Nanobody mutations at a strand of Hfq

A phenylalanine sits at the end of a beta strand, just before a short helix, in the RNA-binding protein Hfq from Acidobacteriota. This is the site our nanobody approaches. The structures and binding effects here are all model predictions, and experiments might show something different.

The target sequence, which may be one domain of the protein: MENKPAQNIQDSFLNTARKDKTIVTIYLLSGVKLTGRIRSFDKYSVVLDTNNQEQLIFKHAISTVVLPRPAHGADVRHSDAKPVGTTSPATQTTEG

The starting nanobody: QVQLVESGGGLVQAGDSLRLSCAASGRTFSTYPMGWFRQALGKEREFVAVINPGGGSTYYTDSVKGRFTISRDNAKNTVYLQMNSLKPEDTAVYYCARVDALTYRSGIITAIAAYWGQGTQVTVSS

Here is the predicted structure of the unmutated complex.
């Protein structure tokens, strides 16, 4: 039994895209299309990274955020934050 | 639709103050961030200031910090730019906009906005 979804489904969606470094498409209410990776977001805005520029996009202007997710769920362990899992050779050598 | 009309521009001397107003039409003015931008002759339009819908959070380009103050009156659907200690380099056409996004590129900030005012000229002579 999973925990209930977060109260802010939009923030969960954005956070997943940010963590996965997914290239997303953001459509503004004006029809403008923006593409890039989500760097960060808060209550009012989303920061989108594209090549050599950053965009601060106000959530009030966002119509749709589109992610290409067909193969994303195959691997969720892509962070480099894992500790070493091997036994240290220096600690067990002489006890033998 | 949204229409934005700036007013309050003019010719002033360095060190003077000037207050710009931007009247917005539309029922949902209070739910959108609003900004001031300026375009000097031969240059790209650049970011000056932005104010969040509630009026509590403001951001300014470095060259105007401490001199310019953005404010809004949601009951009047109006955003203001108080410009103090004006310098010749502040000379530009000033535009208000309902801001959808800000783009930071090569040290320049520009806006993505569907609704811009017509602009009001501010000229600061030395």
């Amino acid at each position: 039994m999973e925990n209930k979804p977060a109260q802010n489904i939009q923030d969960s969606f954005l956070n997943t895209a940010r963590k996965d470094k997914t290239i997303v498409t953001i459509y503004l209410l004006s029809g403008v299309k923006l593409t890039g990776r989500i760097r960060s977001f808060d209550k009012y805005s989303v920061v989108l990274d594209t090549n050599n520029q950053e965009q601060l996009i106000f959530k009030h202007a966002i119509s749709t955020v589109v992610l290409p997710r067909p193969a994303h769920g195959a691997d969720v362990r892509h962070s480099d934050a894992k500790p070493v899992g091997t036994t240290s050779p220096a600690t067990q050598t002489t006890e033998g | 639709q949204v229409q934005l009309v700036e007013s309050g521009g003019g010719l002033v001397q360095a060190g003077d103050s000037l207050r710009l107003s931007c009247a917005a039409s539309g029922r949902t003015f209070s739910t959108y961030p609003m900004g001031w931008f300026r375009q000097a002759l031969g240059k790209e339009r650049e970011f000056v200031a932005v104010i969040n819908p509630g009026g509590g959070s403001t951001y300014y380009t470095d060259s105007v910090k401490g001199r310019f103050t953005i404010s809004r009156d949601n009951a009047k659907n109006t955003v203001y730019l108080q410009m103090n200690s004006l310098k010749p380099e502040d000379t530009a056409v000033y535009y208000c906009a309902r801001v959808d996004a800000l783009t930071y590129r090569s040290g320049i900030i520009t806006a993505i906005a569907a609704y811009w005012g017509q602009g009001t000229q501010v000229t600061v002579s030395s």

Numbering runs sequentially along each chain, not by an antibody scheme. The binder's CDR3 lies along the target strand, with residues 100, 102 and 104 making backbone hydrogen bonds to Phe58, Leu56 and Glu54. From CDR1, Tyr32 and Pro33 rest against the target's His60. Each candidate mutates the running best and is compared with it. Mutated residues are always the binder's, and the partners they touch are the target's.

The first candidate makes two CDR3 mutations, Thr103 to Glu and Ile112 to Leu. The threonine packs on Gln53 and Gln55 and hydrogen-bonds to the latter, while the isoleucine covers Val32 and Leu34. Predicted binding is much weaker, and no reliable pose emerges. A long, charged glutamate may fit poorly between the glutamines, though the leucine could also be responsible.

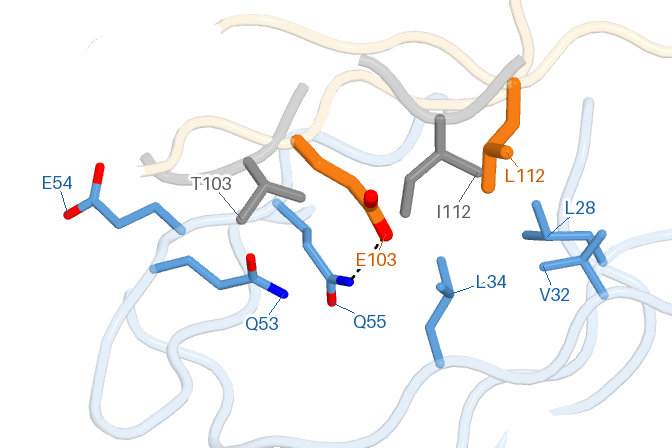
Thr103 to Glu and Ile112 to Leu near target Gln53, Gln55, Val32 and Leu34, with old side chains gray, new ones orange and target residues blue. Each close-up shows one of several predicted models, with close polar atoms joined by dashes; only those that persist from model to model count as bonds in the text.

In CDR2, Asn52 only grazes Tyr44 and Phe58, and the next candidate changes it to Leu. Predicted binding is about the same. The leucine does pack on Phe58, but that nonpolar contact brings no evident gain, and the starting design remains the running best.

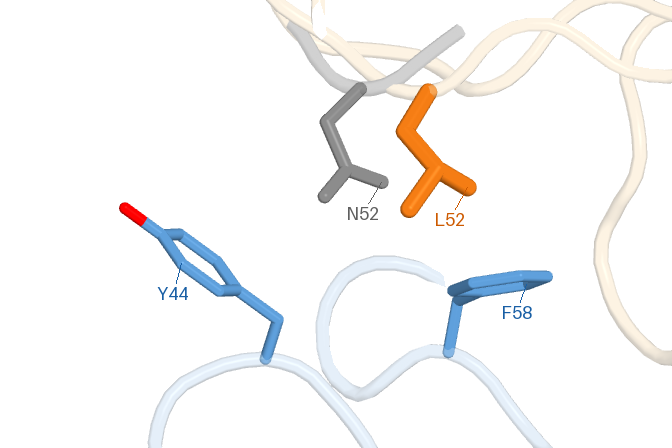
Asn52 to Leu beside target Tyr44 and Phe58.

Three conservative mutations follow: Val50 to Ile, Leu102 to Ile and Ile112 to Val. Val50 in CDR2 brushes Phe58, Leu102 pairs with and packs on Leu56, and Ile112 covers Val32 and Leu34. The candidate underperforms in silico and has no dependable pose. All three positions stay hydrophobic, so shape may matter somewhere among them.

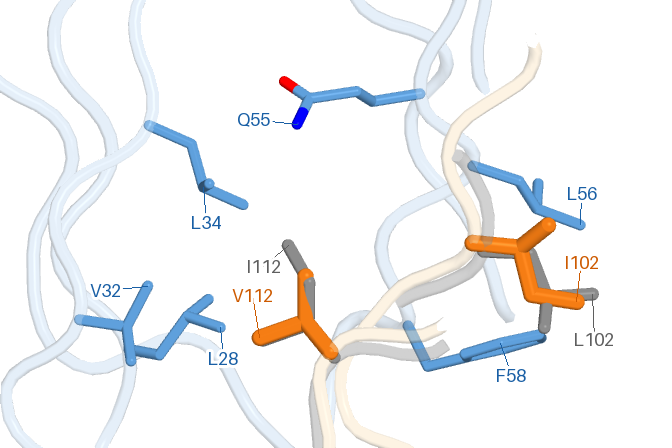
Leu102 to Ile and Ile112 to Val with target Val32, Leu34, Leu56 and Phe58.

Next come Asp100 to Leu, Tyr104 to Leu and Ala114 to Asp, all in CDR3. Asp100 packs on Ala61, Tyr104 lies against Glu54, and Ala114 has no steady partner. Predicted binding is weaker. The backbone bonds survive, Leu100 additionally reaches Leu28 and Ser30, and Asp114 skims Ser30. However, position 104 stops packing on Glu54 and the binder's Pro33 leaves His60, losses that may outweigh the gains.

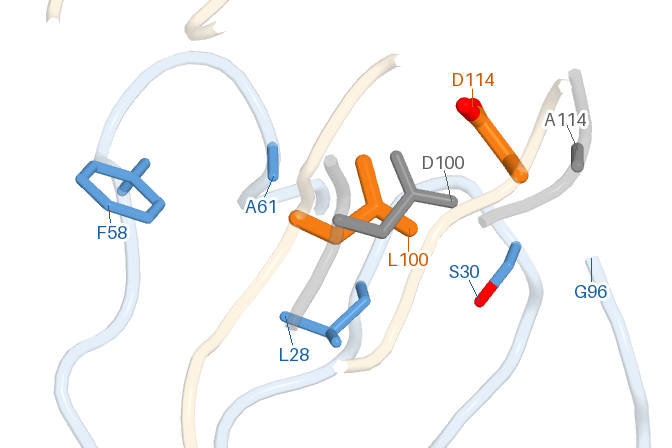
Asp100 to Leu and Ala114 to Asp near target Leu28, Ser30, Phe58 and Ala61, with the old binder laid onto the new pose.

Leu102 to Ser, at the residue packed on Leu56, is paired with Ala114 to Tyr, at a position without a regular contact. This candidate underperforms badly in silico and cannot be placed with confidence. Serine would remove nonpolar cover from Leu56, although the bulky tyrosine is an equally untested suspect.

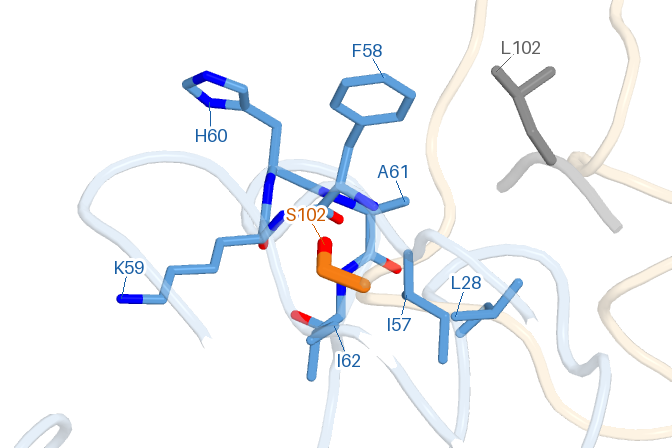
Leu102 to Ser, laid onto the earlier design's pose, with target Ile57, Phe58 and His60 among the residues drawn.

Phe29 to Ser in CDR1 and Pro53 to Leu in CDR2 change two residues that make no steady contact with Hfq. Predicted binding is stronger, and both mutations enter the running best. Ser29 stays off the target, while Leu53 packs on Tyr44 and His60. The binder's Val50 and Asn52 also settle onto Phe58, and Asn52 hydrogen-bonds to Ser45. Closer CDR2 packing on the aromatic rings is a plausible explanation, but neither mutation is tested alone.

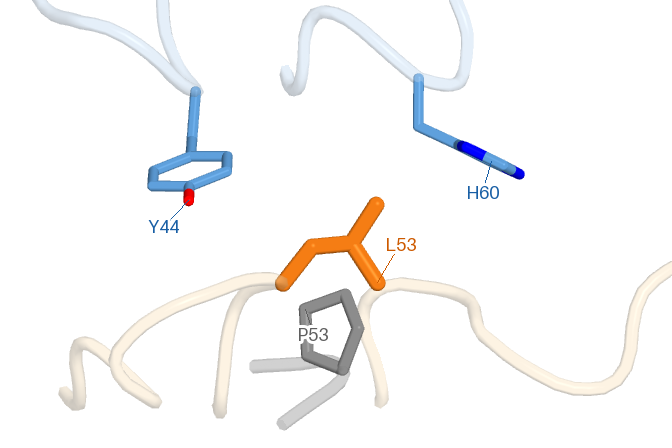
Pro53 to Leu beside target Tyr44 and His60.

Back in CDR3, Val99 to Leu enlarges a residue resting on Phe58, and Thr103 to His puts a ring at the position that touches Gln53 and Gln55. Predicted binding is far weaker, with no trustworthy pose. Either larger side chain might crowd the paired strands.

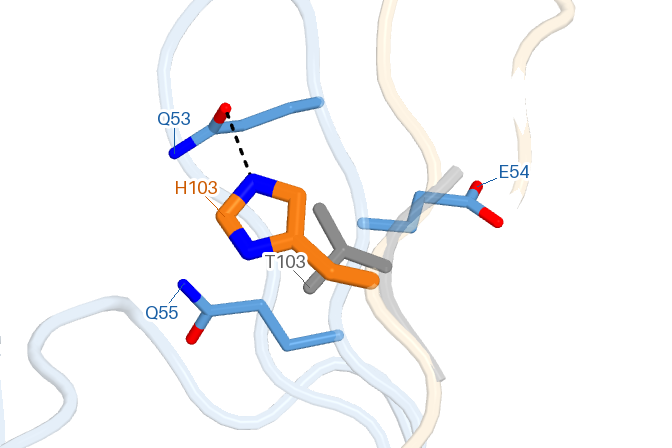
Thr103 to His beside target Gln53, Glu54 and Gln55.

The next candidate combines Leu53 to Tyr, at the contact with Tyr44 and His60, and Tyr104 to Gly, opposite Glu54. It underperforms by a wide margin in silico. Tyr53 keeps the leucine's partners, and Gly104 keeps the backbone bond but has no side chain to lay against Glu54. That loss, with glycine's extra flexibility, may loosen the strand, though the tyrosine could contribute too.

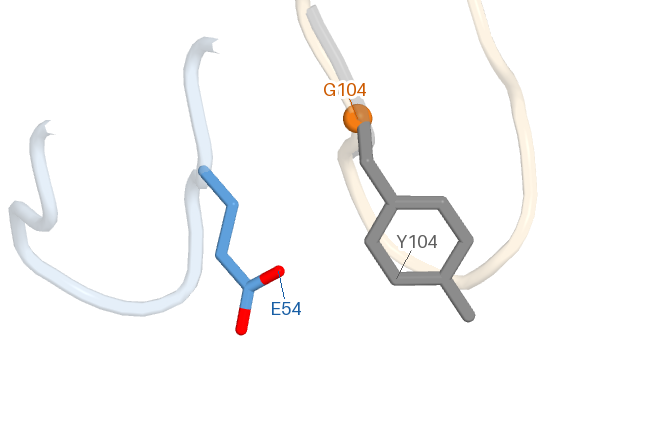
Tyr104 to Gly opposite target Glu54.

Val50, now packed on Phe58, is mutated alone to Pro. The candidate outperforms the running best in silico and replaces it. Pro50 has no steady target contact, the binder's Asn52 lets go of Ser45 and Phe58, and Leu53 leaves His60, while Leu102 gains Phe58. Proline may reshape the base of CDR2 in a way that helps CDR3 sit down, but the contacts do not really explain the gain.

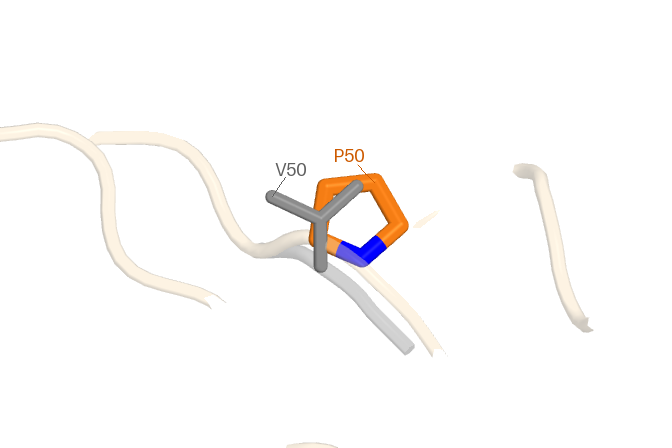
Val50 to Pro, with the old binder laid onto the new pose and no target residue close enough to draw.

Arg98 to Lys, Thr103 to Ile and Ile112 to Val are tried together. The old CDR3 residues touch His60, the two glutamines, and Val32 with Leu34, respectively. Predicted binding is weaker. The pose shifts: Lys98 still meets His60, Val112 trades Leu34 for Leu28, and Ile103 packs on the glutamines without a hydrogen bond to Gln55. The missing hydroxyl may be part of the cost.

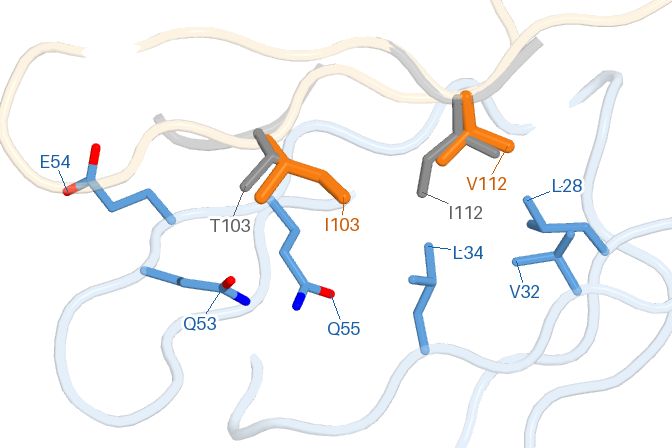
Thr103 to Ile and Ile112 to Val with target Leu28, Val32, Leu34, Gln53 and Gln55.

Three charges arrive with Pro33 to Asp, Ala101 to Asp and Tyr104 to Arg. Pro33 packs on Phe58 and His60, Ala101 on Ile57, and Tyr104 on Glu54. In silico the candidate underperforms severely, and its pose is uncertain. Pressing a carboxylate against Phe58 or Ile57 would strip it of water with little in return, a likely source of trouble.

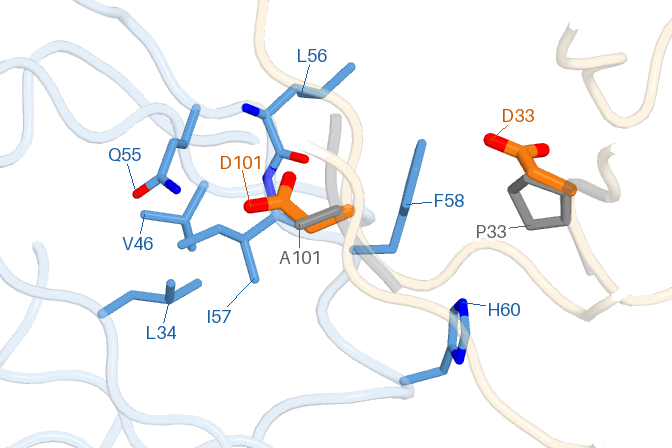
Ala101 to Asp and Pro33 to Asp, laid onto the earlier design's pose, near target Leu34, Ile57, Phe58 and His60.

Arg105 packs on Gln53 at the end of the paired stretch, and this candidate changes it to Pro. Predicted binding is much weaker. Pro105 hardly reaches Gln53. Proline is short, lacks an amide hydrogen and restricts the backbone, so it probably both gives up the contact and strains the adjoining strand.

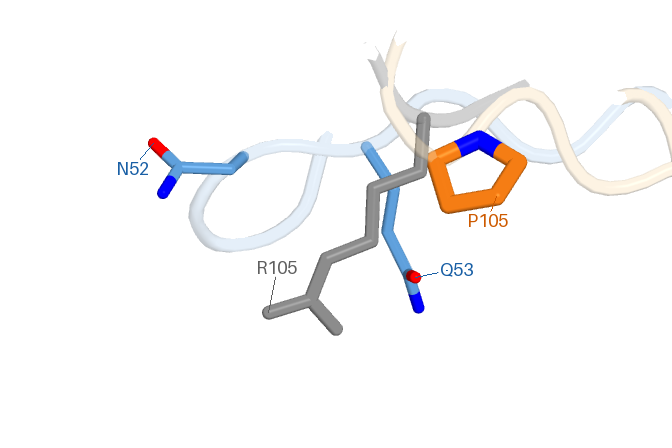
Arg105 to Pro near target Asn52 and Gln53.

Tyr104 to Arg now returns on its own, replacing the ring that lies against Glu54. Predicted binding is essentially unchanged, and the running best stays. Arg104 keeps the backbone bond and forms a salt bridge with Glu54, apparently an even trade for the ring's packing. This points to one or both aspartates as the problem in the earlier triple mutant.

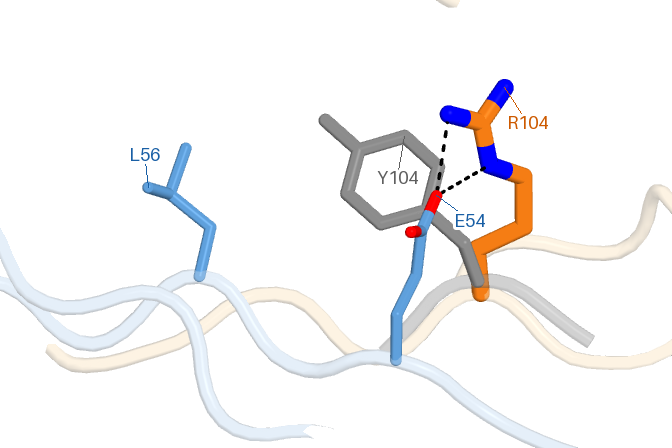
Tyr104 to Arg with target Glu54 and Leu56.

Tyr104 to Arg is then joined by Asp100 to Met and Ala101 to Val, whose old side chains touch Ala61 and Ile57, respectively. This combination outperforms in silico, and all three mutations are carried forward. Met100 keeps the contacts of the aspartate, Arg104 makes its salt bridge, and Val101 reaches Leu28, Leu34 and Gln55 as well as Ile57. Elsewhere, the binder's Leu53 packs on Tyr44, and Ile112 leaves Leu34. Since the arginine alone is neutral, the gain probably involves valine filling the hydrophobic patch, removal of the charge at 100, or both.

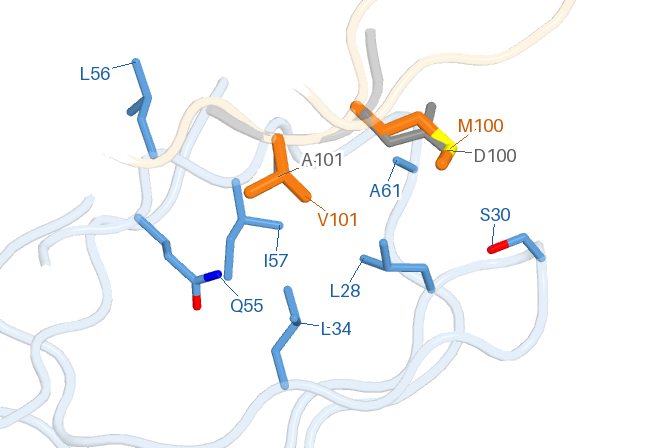
Asp100 to Met and Ala101 to Val with target Leu28, Leu34, Gln55, Ile57 and Ala61.

Thr103 to Val swaps the hydroxyl of the residue bonded to Gln55 for a methyl, and Ile112 to His changes one that now just brushes Val32. Predicted binding is far weaker. Val103 packs on both glutamines but cannot make the side-chain hydrogen bond, and His112 has no steady contact. Although Met100 gains His60, Val101 withdraws from Leu28 and Leu34. Both the lost bond and the looser hydrophobic packing could matter.

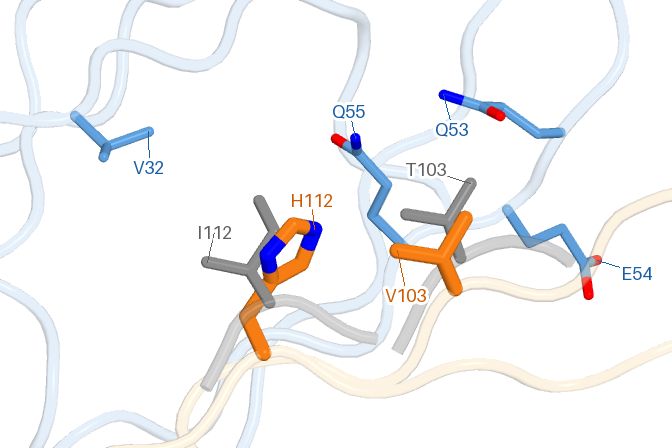
Thr103 to Val and Ile112 to His near target Val32, Gln53 and Gln55.

Pro33 to Ile and Val99 to Lys alter two residues that pack on Phe58. The proline also touches His60, to which the valine makes a backbone hydrogen bond. The candidate heavily underperforms in silico, with no convincing pose. The space around these rings may not accommodate a bulkier branch or a long, charged side chain.

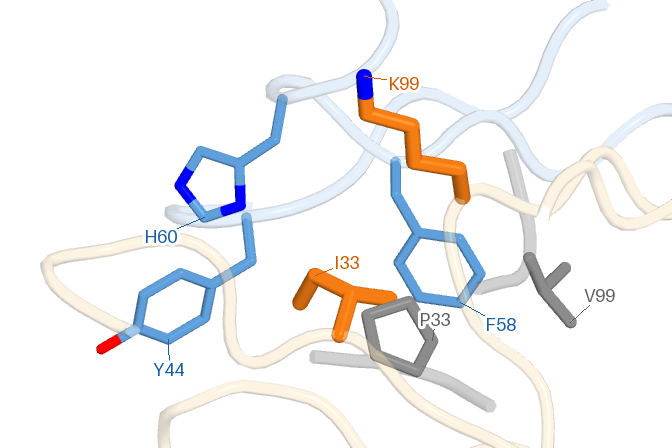
Pro33 to Ile and Val99 to Lys near target Tyr44, Phe58 and His60.

Met100, which pairs with Phe58 and packs on Ala61, goes to Ile as a single mutation. Predicted binding is much weaker. Ile100 keeps both contacts and adds Leu28, but the neighboring Val101 loses Leu28. Hydrophobicity alone is evidently not enough: a branched side chain here may disturb its neighbor's fit where flexible methionine does not.

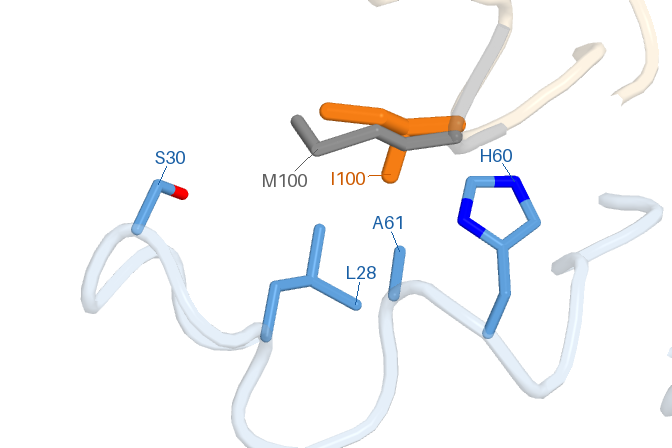
Met100 to Ile with target Leu28, Ser30, His60 and Ala61.

Pro33 to Tyr, at the contact with Phe58 and His60, comes with Leu53 to Ile, at the contact with Tyr44. The pair underperforms markedly in silico. Tyr33 packs on Leu56 and Phe58 but misses His60, and Ile53 loses steady contact altogether. Hydrogen bonds from Val99 to His60 and from Arg105 to Gln53 also disappear, suggesting that CDR3 is unsettled at both ends of the strand.

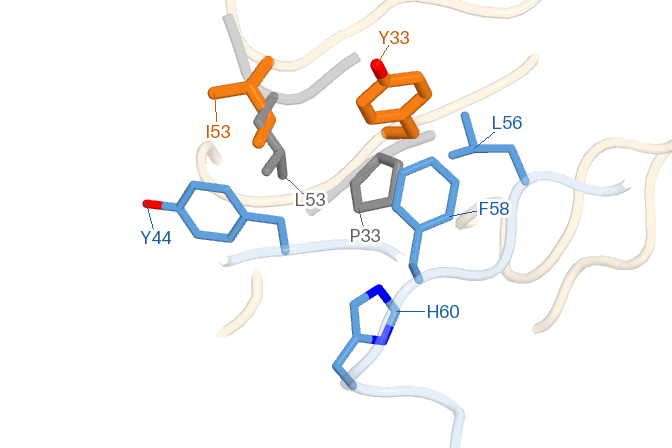
Pro33 to Tyr and Leu53 to Ile with target Tyr44, Leu56, Phe58 and His60.

Another candidate combines Val101 to Leu, Arg104 to Leu and Ile112 to Pro. Val101 fills the patch around Leu28, Leu34 and Ile57, Arg104 bridges to Glu54, and Ile112 grazes Val32. Predicted binding is far weaker. Leu101 misses Leu28, Leu104 retains only the backbone bond, and Pro112 has no regular partner. The binder's Arg98 and Val99 also lose their packing and hydrogen bond, respectively, to His60. New contacts from Asn52, Leu53 and Met100 apparently do not compensate.

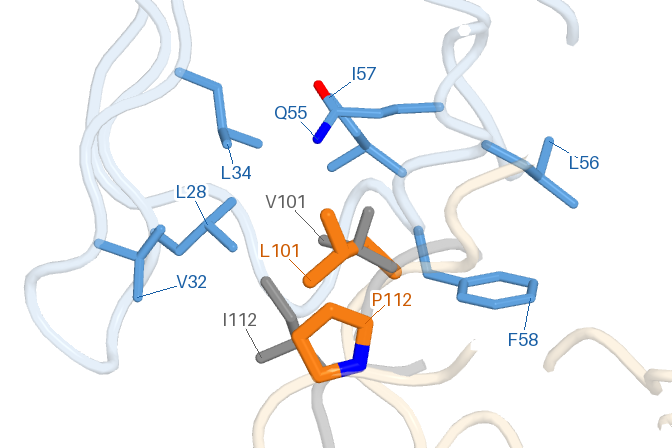
Val101 to Leu and Ile112 to Pro near target Leu28, Val32, Leu34 and Ile57.

The overall best therefore carries Phe29 to Ser, Val50 to Pro, Pro53 to Leu, Asp100 to Met, Ala101 to Val and Tyr104 to Arg. Its predicted binding is much stronger than that of the starting design, and its interface is modelled with confidence.

Its sequence: QVQLVESGGGLVQAGDSLRLSCAASGRTSSTYPMGWFRQALGKEREFVAPINLGGGSTYYTDSVKGRFTISRDNAKNTVYLQMNSLKPEDTAVYYCARVMVLTRRSGIITAIAAYWGQGTQVTVSS

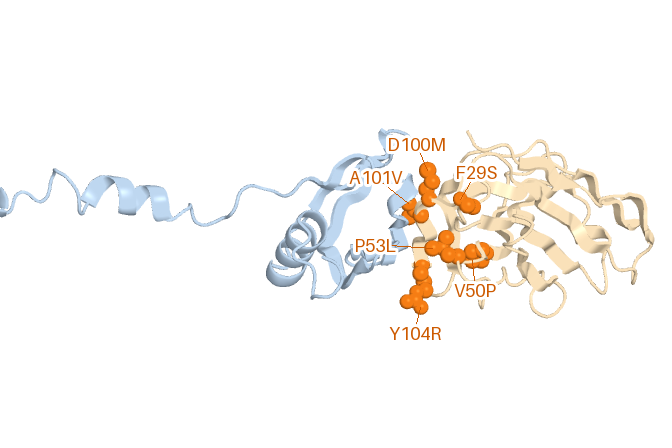
The whole final complex, with the target pale blue, the binder pale orange and the side chains that differ from the start as orange spheres.

The predictions favor a CDR3 that pairs its backbone with the target's Glu54, Leu56 and Phe58 and carries closely fitted side chains. These are flexible methionine at 100 over Ala61, valine at 101 against Leu28, Leu34 and Ile57, leucine at 102 on Leu56 and Phe58, and threonine at 103, whose hydroxyl suits Gln55. Arginine and tyrosine serve about equally at 104 beside Glu54, and arginine at 105 reaches Gln53. Around the target's Phe58 and His60, the predictions favor compact Pro33 and Val99 on the binder, with Leu53 on Tyr44 and proline at 50 away from the interface.

The clearest things to avoid are isoleucine at 100 and proline at 105, each unfavorable on its own. Evidence from combined mutations, which is less certain, also argues against charge or extra bulk at 33, 99 and 101, against replacing Thr103 or Ile112, and against leucine or glycine at 104. On this target, an added contact is no guarantee of stronger predicted binding, and the fit along the strand appears to matter more.